# Nanobody variants against a YlxR family protein

The target, a YlxR family protein from the Terrabacteria group: MSAGRKTHGRTCIACRQVADKPELVRVVRAVDGFIHIDPSGKVNGRGAYVHPRQQCFDAAIRRRRFDHALKVRLQEDDTDKLLKDFERLKNVIEFDAHKEGDSS

The starting nanobody, numbered sequentially along its chain: EVQLVESGGGLVQPGGSLRLSCAASGYTSGIIMMGWYRQAPGKGREFVAAIISFRRIKYADSVKGRFTISRDNSKNTVYLQMNSLRAEDTAVYYCAAKILSPTEKDYWGQGTQVTVSS

The predicted pose of the binder on its target:
């Protein structure tokens, strides 16, 4: 494991654009073999990065970009879980602060 | 399970400042949002500010420019720096967290009172 500052960007596996690492969703193949979204960015395992937006996430699944990046064949259960978890993440990211506490 | 502990509330004059802290413990690796809500007597709980994963920060319109939310990179602690306080900011301030989980349950602290009075 190399030491050093990890402030340089990561490439989104879907759109191939470089972004600052904290701006991308990490999907990890953990050492126990489970594949999941890693909000902390600190789970040990092989990671792949993708923008937290629908277009990129859908393209990564459709074109098997996670399979290539994580060196594993994702099963249907893996992709179903990732899509469900991404939907919740997207809703939190797109949270409209004005709606909370508004009288309507 | 996430446990949230707030601190830093108190009594302050209009125009003054306070800094709130919220420390998270337990299952913190799954946290995707931490932030602050407030509730004044007789009103519903309203959003104040949040840090969302992936460097996203949101503020309620009523506090923009006066409040700043930040996070301790080495700990699961978020801060709310409240400047230019007004009487209308008087409320119990609650720390909240959302985790990435199928339960979709929000976690709340017990609250800390902020009182802005002459």
């Amino acid at each position: 494991m190399s030491a050093g500052r990890k402030t340089h960007g990561r490439t989104c596996i879907a759109c191939r654009q470089v972004a600052d690492k904290p701006e991308l969703v990490r999907v990890v193949r953990a050492v126990d073999g489970f594949i999941h979204i890693d909000p902390s960015g600190k789970v040990n395992g092989r990671g792949a990065y993708v923008h937290p937006r629908q277009q990129c996430f859908d393209a990564a699944i459709r074109r098997r970009r996670f399979d290539h990046a994580l060196k594993v064949r994702l099963q249907e259960d893996d992709t179903d879980k990732l899509l469900k978890d991404f939907e919740r993440l997207k809703n939190v990211i797109e949270f409209d602060a004005h709606k909370e506490g508004d009288s309507s | 399970e996430v446990q949230l502990v707030e601190s830093g509330g108190g009594l302050v004059q209009p125009g003054g400042s306070l800094r709130l802290s919220c420390a998270a413990s337990g299952y913190t690796s799954g946290i995707i949002m931490m932030g602050w809500y407030r509730q004044a007597p007789g009103k519903g709980r309203e959003f104040v500010a949040a840090i969302i994963s992936f460097r996203r920060i949101k503020y309620a319109d009523s506090v923009k420019g006066r409040f700043t939310i930040s996070r301790d990179n080495s700990k699961n602690t978020v801060y709310l720096q409240m400047n230019s306080l007004r009487a209308e900011d008087t409320a119990v301030y609650y720390c909240a967290a959302k985790i990435l989980s199928p339960t979709e349950k929000d976690y709340w602290g017990q609250g800390t009172q902020v009182t802005v009075s002459s």

All structures here are models, and every statement about binding is a prediction drawn from them, not a measurement.

## CDR1 and CDR2

What does the swap S29G do in the nanobody's CDR1?

Result: Computed binding goes down. S29 only brushes target P39 and S40, yet the variant has no reliable pose. Glycine may make the loop too flexible.

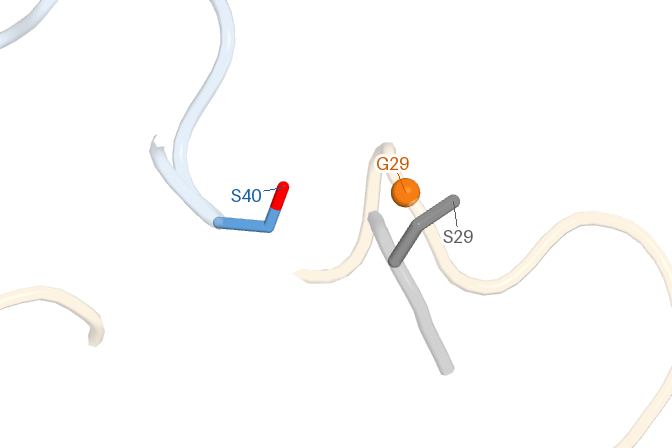
S29G near target S40, with the old side chain gray, the new one orange and target residues blue. Throughout, dashed lines are the polar contacts of just the one model drawn; a bond that most other predictions lack is treated as absent in the text.

How does G30N fare, one residue along?

Result: Predicted binding is about the same, and the swap is not kept. Both residues graze target P39. Binder R55 loses its salt bridge to target D20 at no apparent cost.

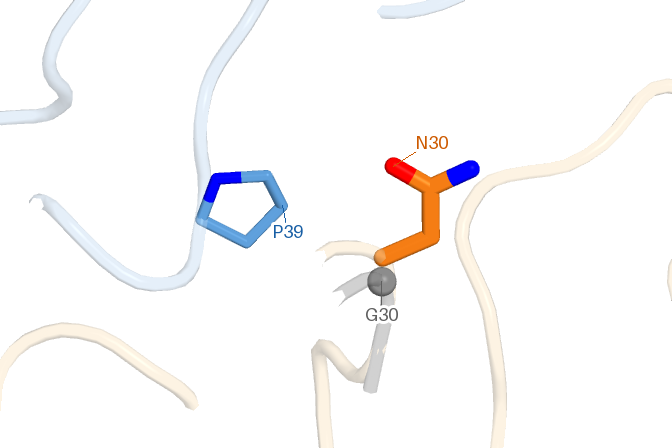
G30N near target P39.

What about I32T in CDR1 with F54H in CDR2?

Result: The variant is predicted to bind far more weakly. In the template, I32 rests on target P39, L89 and V92, while F54 covers target E23 to V25, P52, L89 and I93. With both made more polar, no dependable pose emerges. Lost hydrophobic packing is a likely cause, though neither swap can be singled out.

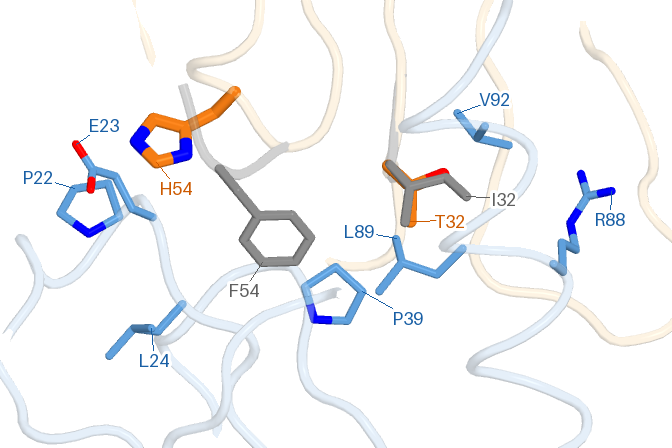
I32T and F54H overlaid on the template's pose, near target P22 to L24, P39, L89 and V92.

What happens with F54M alone?

Result: Computed binding holds level, so F54 stays. Methionine lies along target P22 to V25, giving up P52, L89 and I93. Binder D106 gains a salt bridge to target R88 as R55 loses its own. An aromatic ring seems unnecessary here.

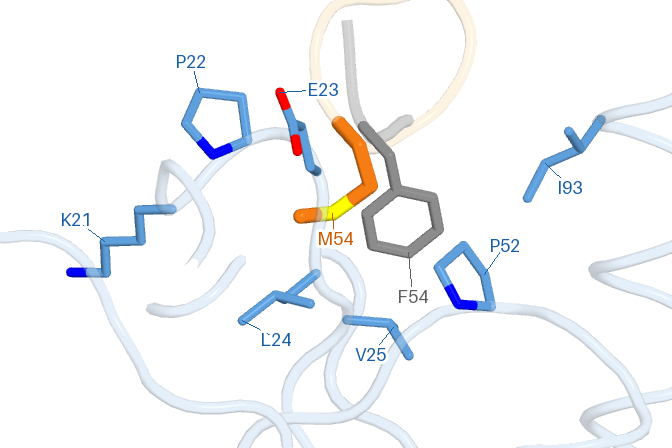
F54M near target P22 to V25, P52 and I93.

How do S29L in CDR1 and S53L in CDR2 fare together?

Result: The variant is predicted to bind better and becomes the template. Both serines barely reached the target. L29 now packs against target S40 and K42 and forms a backbone-to-backbone hydrogen bond with S40, while L53 meets target L89. The added nonpolar contact plausibly outweighs binder F54 leaving target E23 to V25, but the credit belongs to the pair.

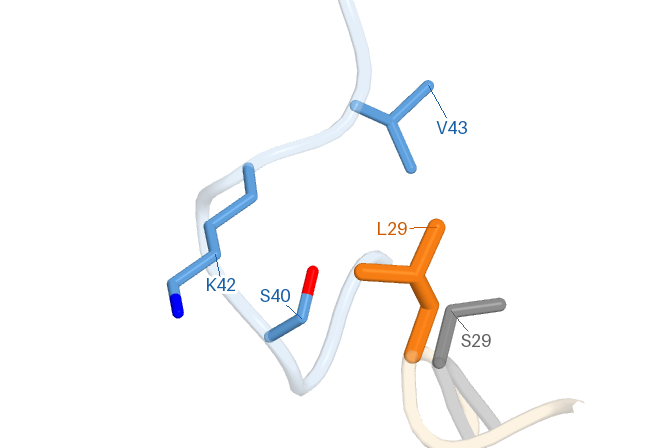
S29L near target S40, K42 and V43.

## CDR3 and CDR1

What do K98W and S101Q do in CDR3?

Result: Computed binding goes down sharply. K98 lay against target V92, whereas tryptophan finds no stable contact. Q101 only skims target D85 and R88, adding little to serine's touch on R88. Binder E104 also stops packing on target R88. The bulky ring may fit poorly, though it is not tested alone.

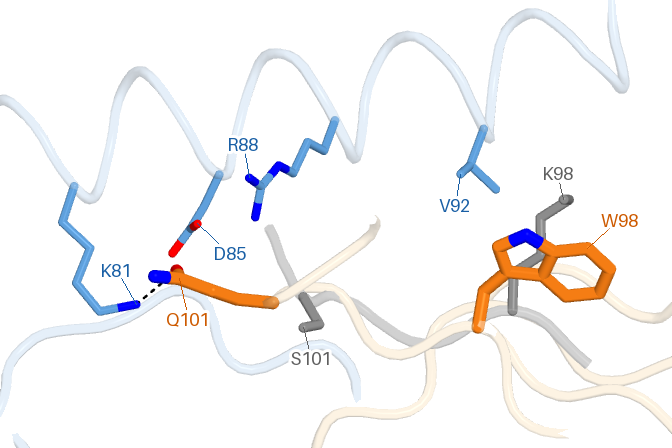
K98W and S101Q near target D85, R88 and V92.

How does G30N fare on the present template?

Result: It is predicted to bind more tightly and is carried forward. Residue 30 still just grazes target P39, so contacts do not explain the gain. The swap was neutral earlier, suggesting that its effect depends on the surrounding sequence.

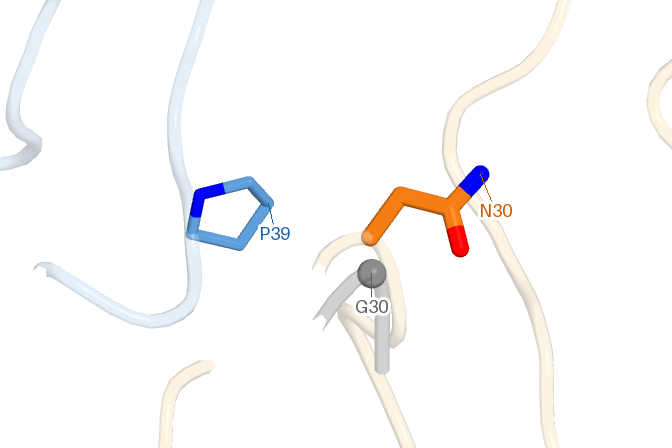
G30N beside target P39.

What if I32V is paired with L100A in CDR3?

Result: The pair is expected to hurt. V32 keeps isoleucine's partners, but A100 hardly reaches target I37, P39, D85 and R88, all of which leucine packed against. Binder M33, I52 and R55 also lose contacts, while K98 gains a salt bridge to target E100. A gap at position 100 is the likelier, though unproven, cause.

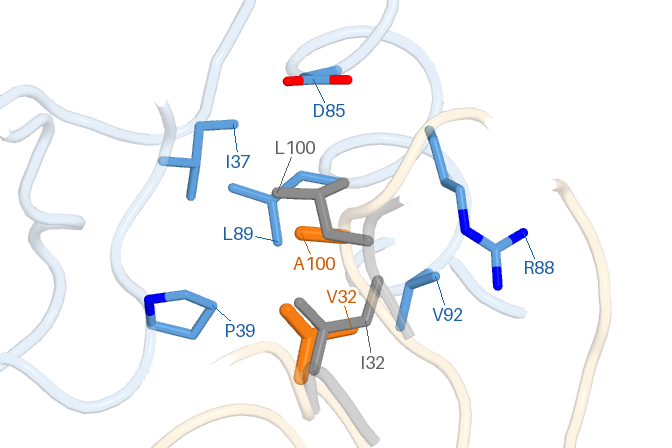
I32V and L100A near target I37, P39, D85, R88, L89 and V92.

What does M33D do in CDR1?

Result: This variant is predicted to bind far worse. Methionine sits on target V92 and F95, and with aspartate the model finds no trustworthy pose. A charge against these nonpolar side chains probably gives up water without gaining a partner.

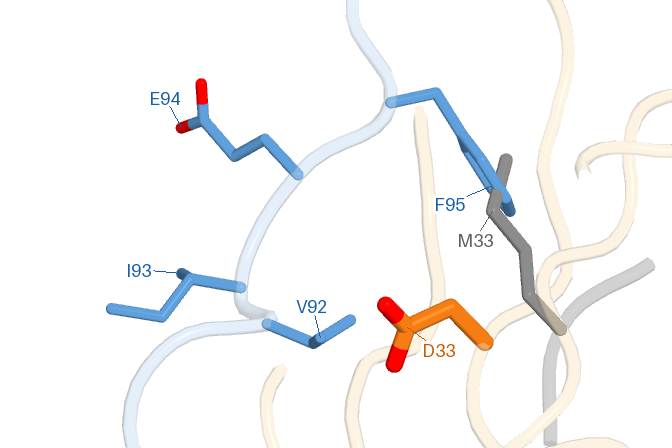
M33D near target V92 to F95.

## Along the target helix from D85 to I93

How do L53K in CDR2 and I99Q in CDR3 fare?

Result: Computed binding goes down. L53 by now touches target P39 and L89, and lysine keeps only P39, although binder F54 returns to target E23 to V25. Q99 retains isoleucine's hydrogen bond to target R88, made through the binder's backbone. Losing the leucine-to-leucine contact may explain the drop, but the swaps are not separated.

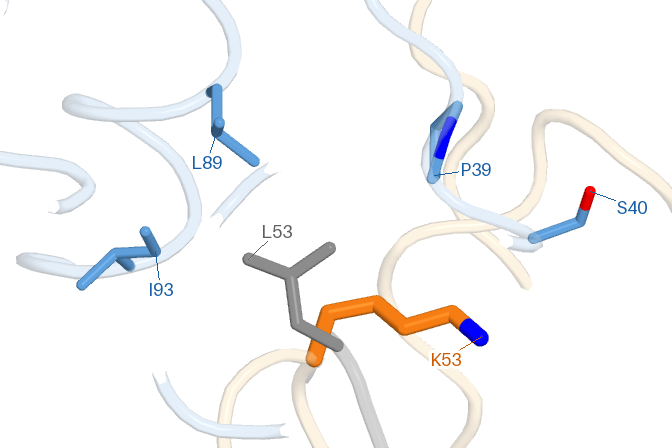
L53K near target P39, S40, L89 and I93.

What about D106L, late in CDR3?

Result: The swap is expected to hurt. In this template D106 forms a salt bridge with target R88, while leucine merely brushes target E100. Binder P102 gains packing on R88, but M33 leaves target V92 and D61 loses a hydrogen bond to target H98. The negative charge appears useful.

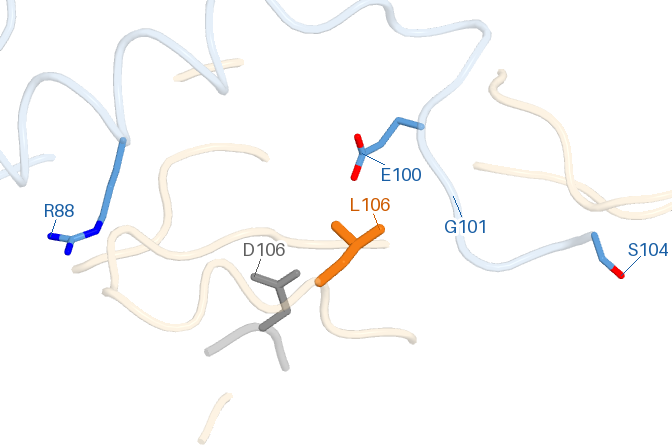
D106L near target R88 and E100.

What comes of M33W in CDR1 with K105R in CDR3?

Result: The variant is predicted to bind more weakly. Tryptophan keeps methionine's contact with target V92 but loses F95, and binder K58 loses its hydrogen bonds to the backbone of target I93 and F95. Residue 105 goes from grazing target R88 to no lasting contact. The large ring may displace this part of the interface, though two swaps are involved.

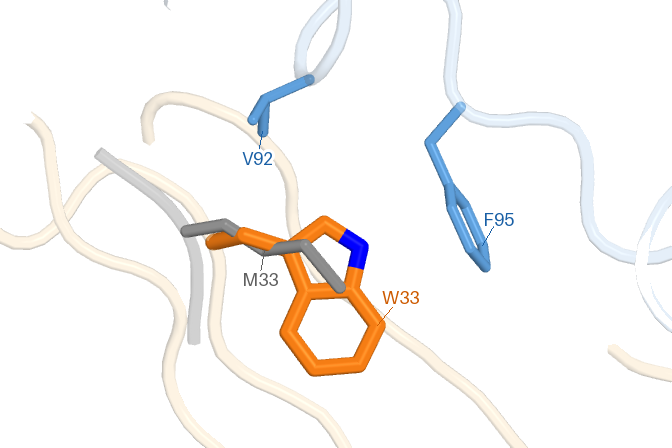
M33W near target V92 and F95.

How does L100Y fare alone?

Result: Computed binding goes down steeply. Tyrosine adds a hydrogen bond to target H36 and still packs on I37, P39 and D85, but not R88. Binder M33 and I52 both lose target F95. The ring probably needs more room than this site offers.

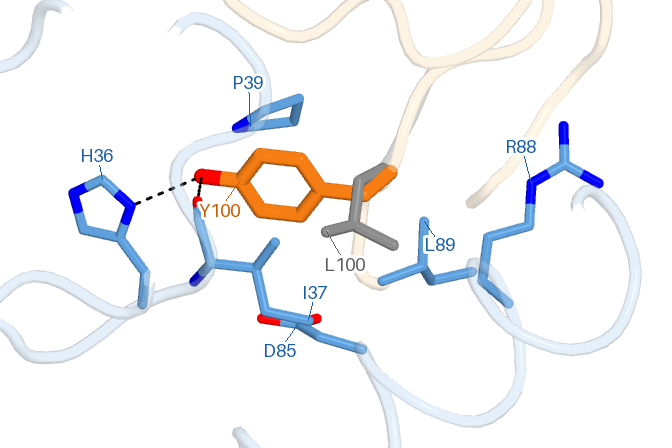
L100Y near target H36, I37, P39, D85, R88 and L89.

## CDR2 and the flanking loops

What do I32L and R55K do together?

Result: Predicted binding hardly moves, and neither is kept. L32 meets the same target residues as isoleucine. R55 packed on target P22 and E23 and hydrogen-bonded to the P22 backbone, whereas lysine makes no steady contact. Binder F54 regains target E23 to V25, which may compensate.

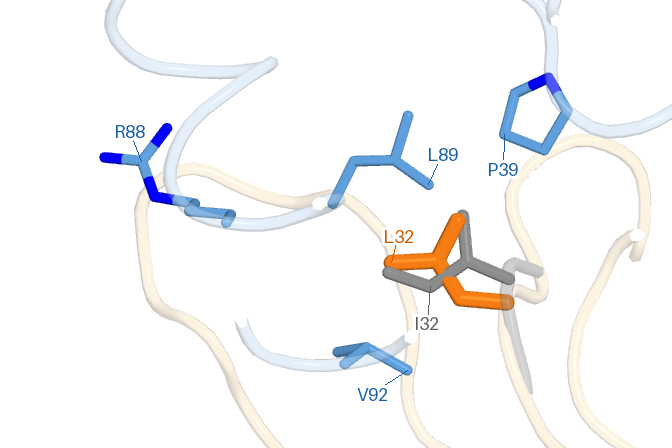
I32L near target P39, R88, L89 and V92.

And R55G with I99N?

Result: Computed binding is essentially unchanged, so the template stands. Glycine gives up arginine's contacts, while binder F54 picks up target E23, L24 and P52. N99 preserves the backbone hydrogen bond to target R88. Neither original side chain looks essential.

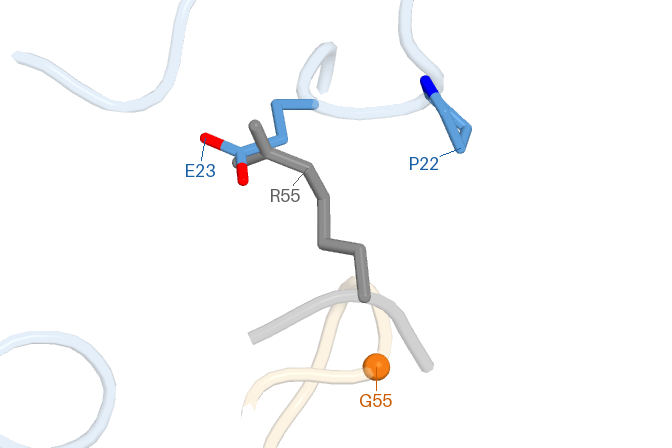
R55G near target P22 and E23.

What does R55S do on its own?

Result: It is predicted to bind better and joins the template. Serine drops arginine's packing but keeps a hydrogen bond to the backbone of target P22. Binder R56 gains a hydrogen bond to the target E23 backbone and packs on P52. A small polar residue may make room for this neighbor while holding a bond that the lysine and glycine variants lack.

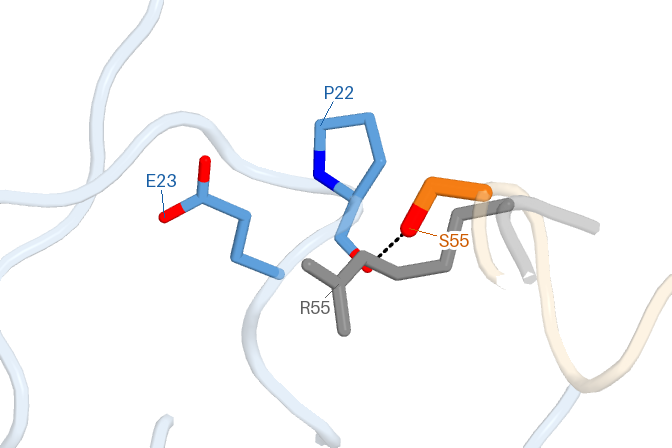
R55S near target P22 and E23.

How does K105R fare by itself in CDR3?

Result: Predicted binding stays put, and the swap is left out. Lysine has no steady contact here, and arginine only skims target R88. This points toward M33W as the cause of the earlier drop, although the template has since changed.

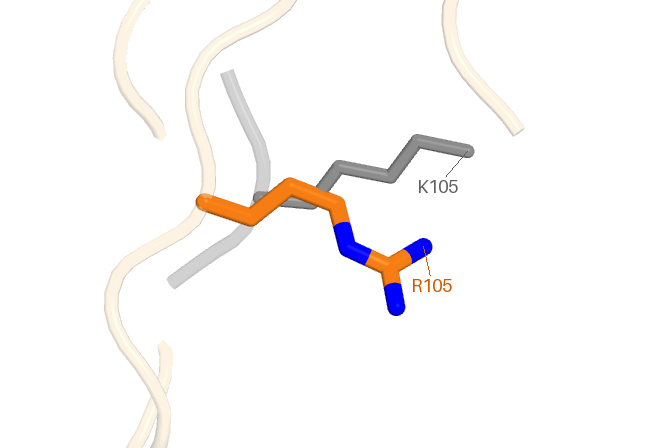
K105R, with no target residue close enough to draw.

What does I32Y do in CDR1?

Result: The variant is predicted to bind much more weakly. Tyrosine still packs on target P39, L89 and V92, and binder L29, K58 and S101 even gain contacts, but D106 loses its salt bridge to target R88. The contacts explain the size of the drop poorly. The ring may crowd a site suited to aliphatic side chains.

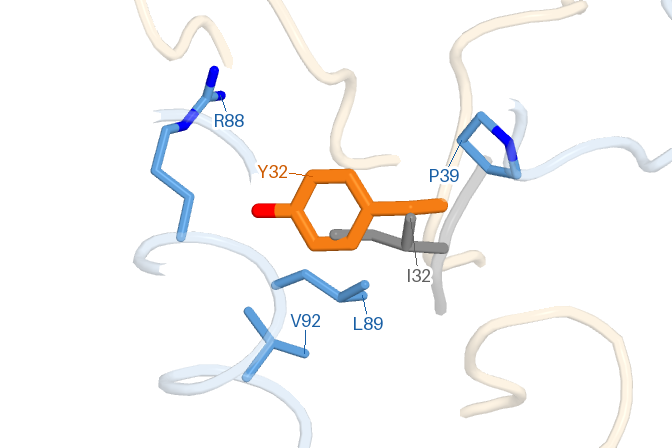
I32Y near target P39, R88, L89 and V92.

## The whole interface

The best design carries S29L, G30N, S53L and R55S. It has a confidently modeled interface and is predicted to bind far better than the starting nanobody.

Its sequence: EVQLVESGGGLVQPGGSLRLSCAASGYTLNIIMMGWYRQAPGKGREFVAAIILFSRIKYADSVKGRFTISRDNSKNTVYLQMNSLRAEDTAVYYCAAKILSPTEKDYWGQGTQVTVSS

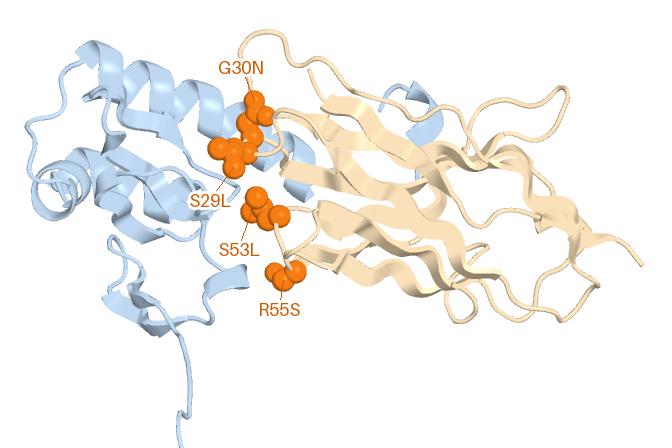
The final complex, with the target pale blue, the nanobody pale orange and changed side chains as orange spheres.

The predictions favor medium-sized hydrophobic side chains over target I37, P39, L89 and V92: isoleucine or perhaps leucine at binder position 32, methionine at 33, and leucine at 53 and 100. Binder L29 extends the contact to target S40, while I52 and F47 cover target V92, I93, F95 and A97. N30 is favored in this setting for reasons the contacts do not reveal.

Around that core, the models favor acidic binder residues E104 and D106 facing target R88, along with K98 against target V92. They also favor hydrogen bonds to the target backbone, from binder S55 to P22, R56 to E23, and K58 to I93 and F95.

They disfavor tyrosine at binder positions 32 and 100, aspartate at 33, glycine at 29 and leucine at 106. With less certainty, since these swaps came in pairs, they also count against tryptophan at 33 or 98, lysine at 53, alanine at 100, and more polar residues at 32 and 54.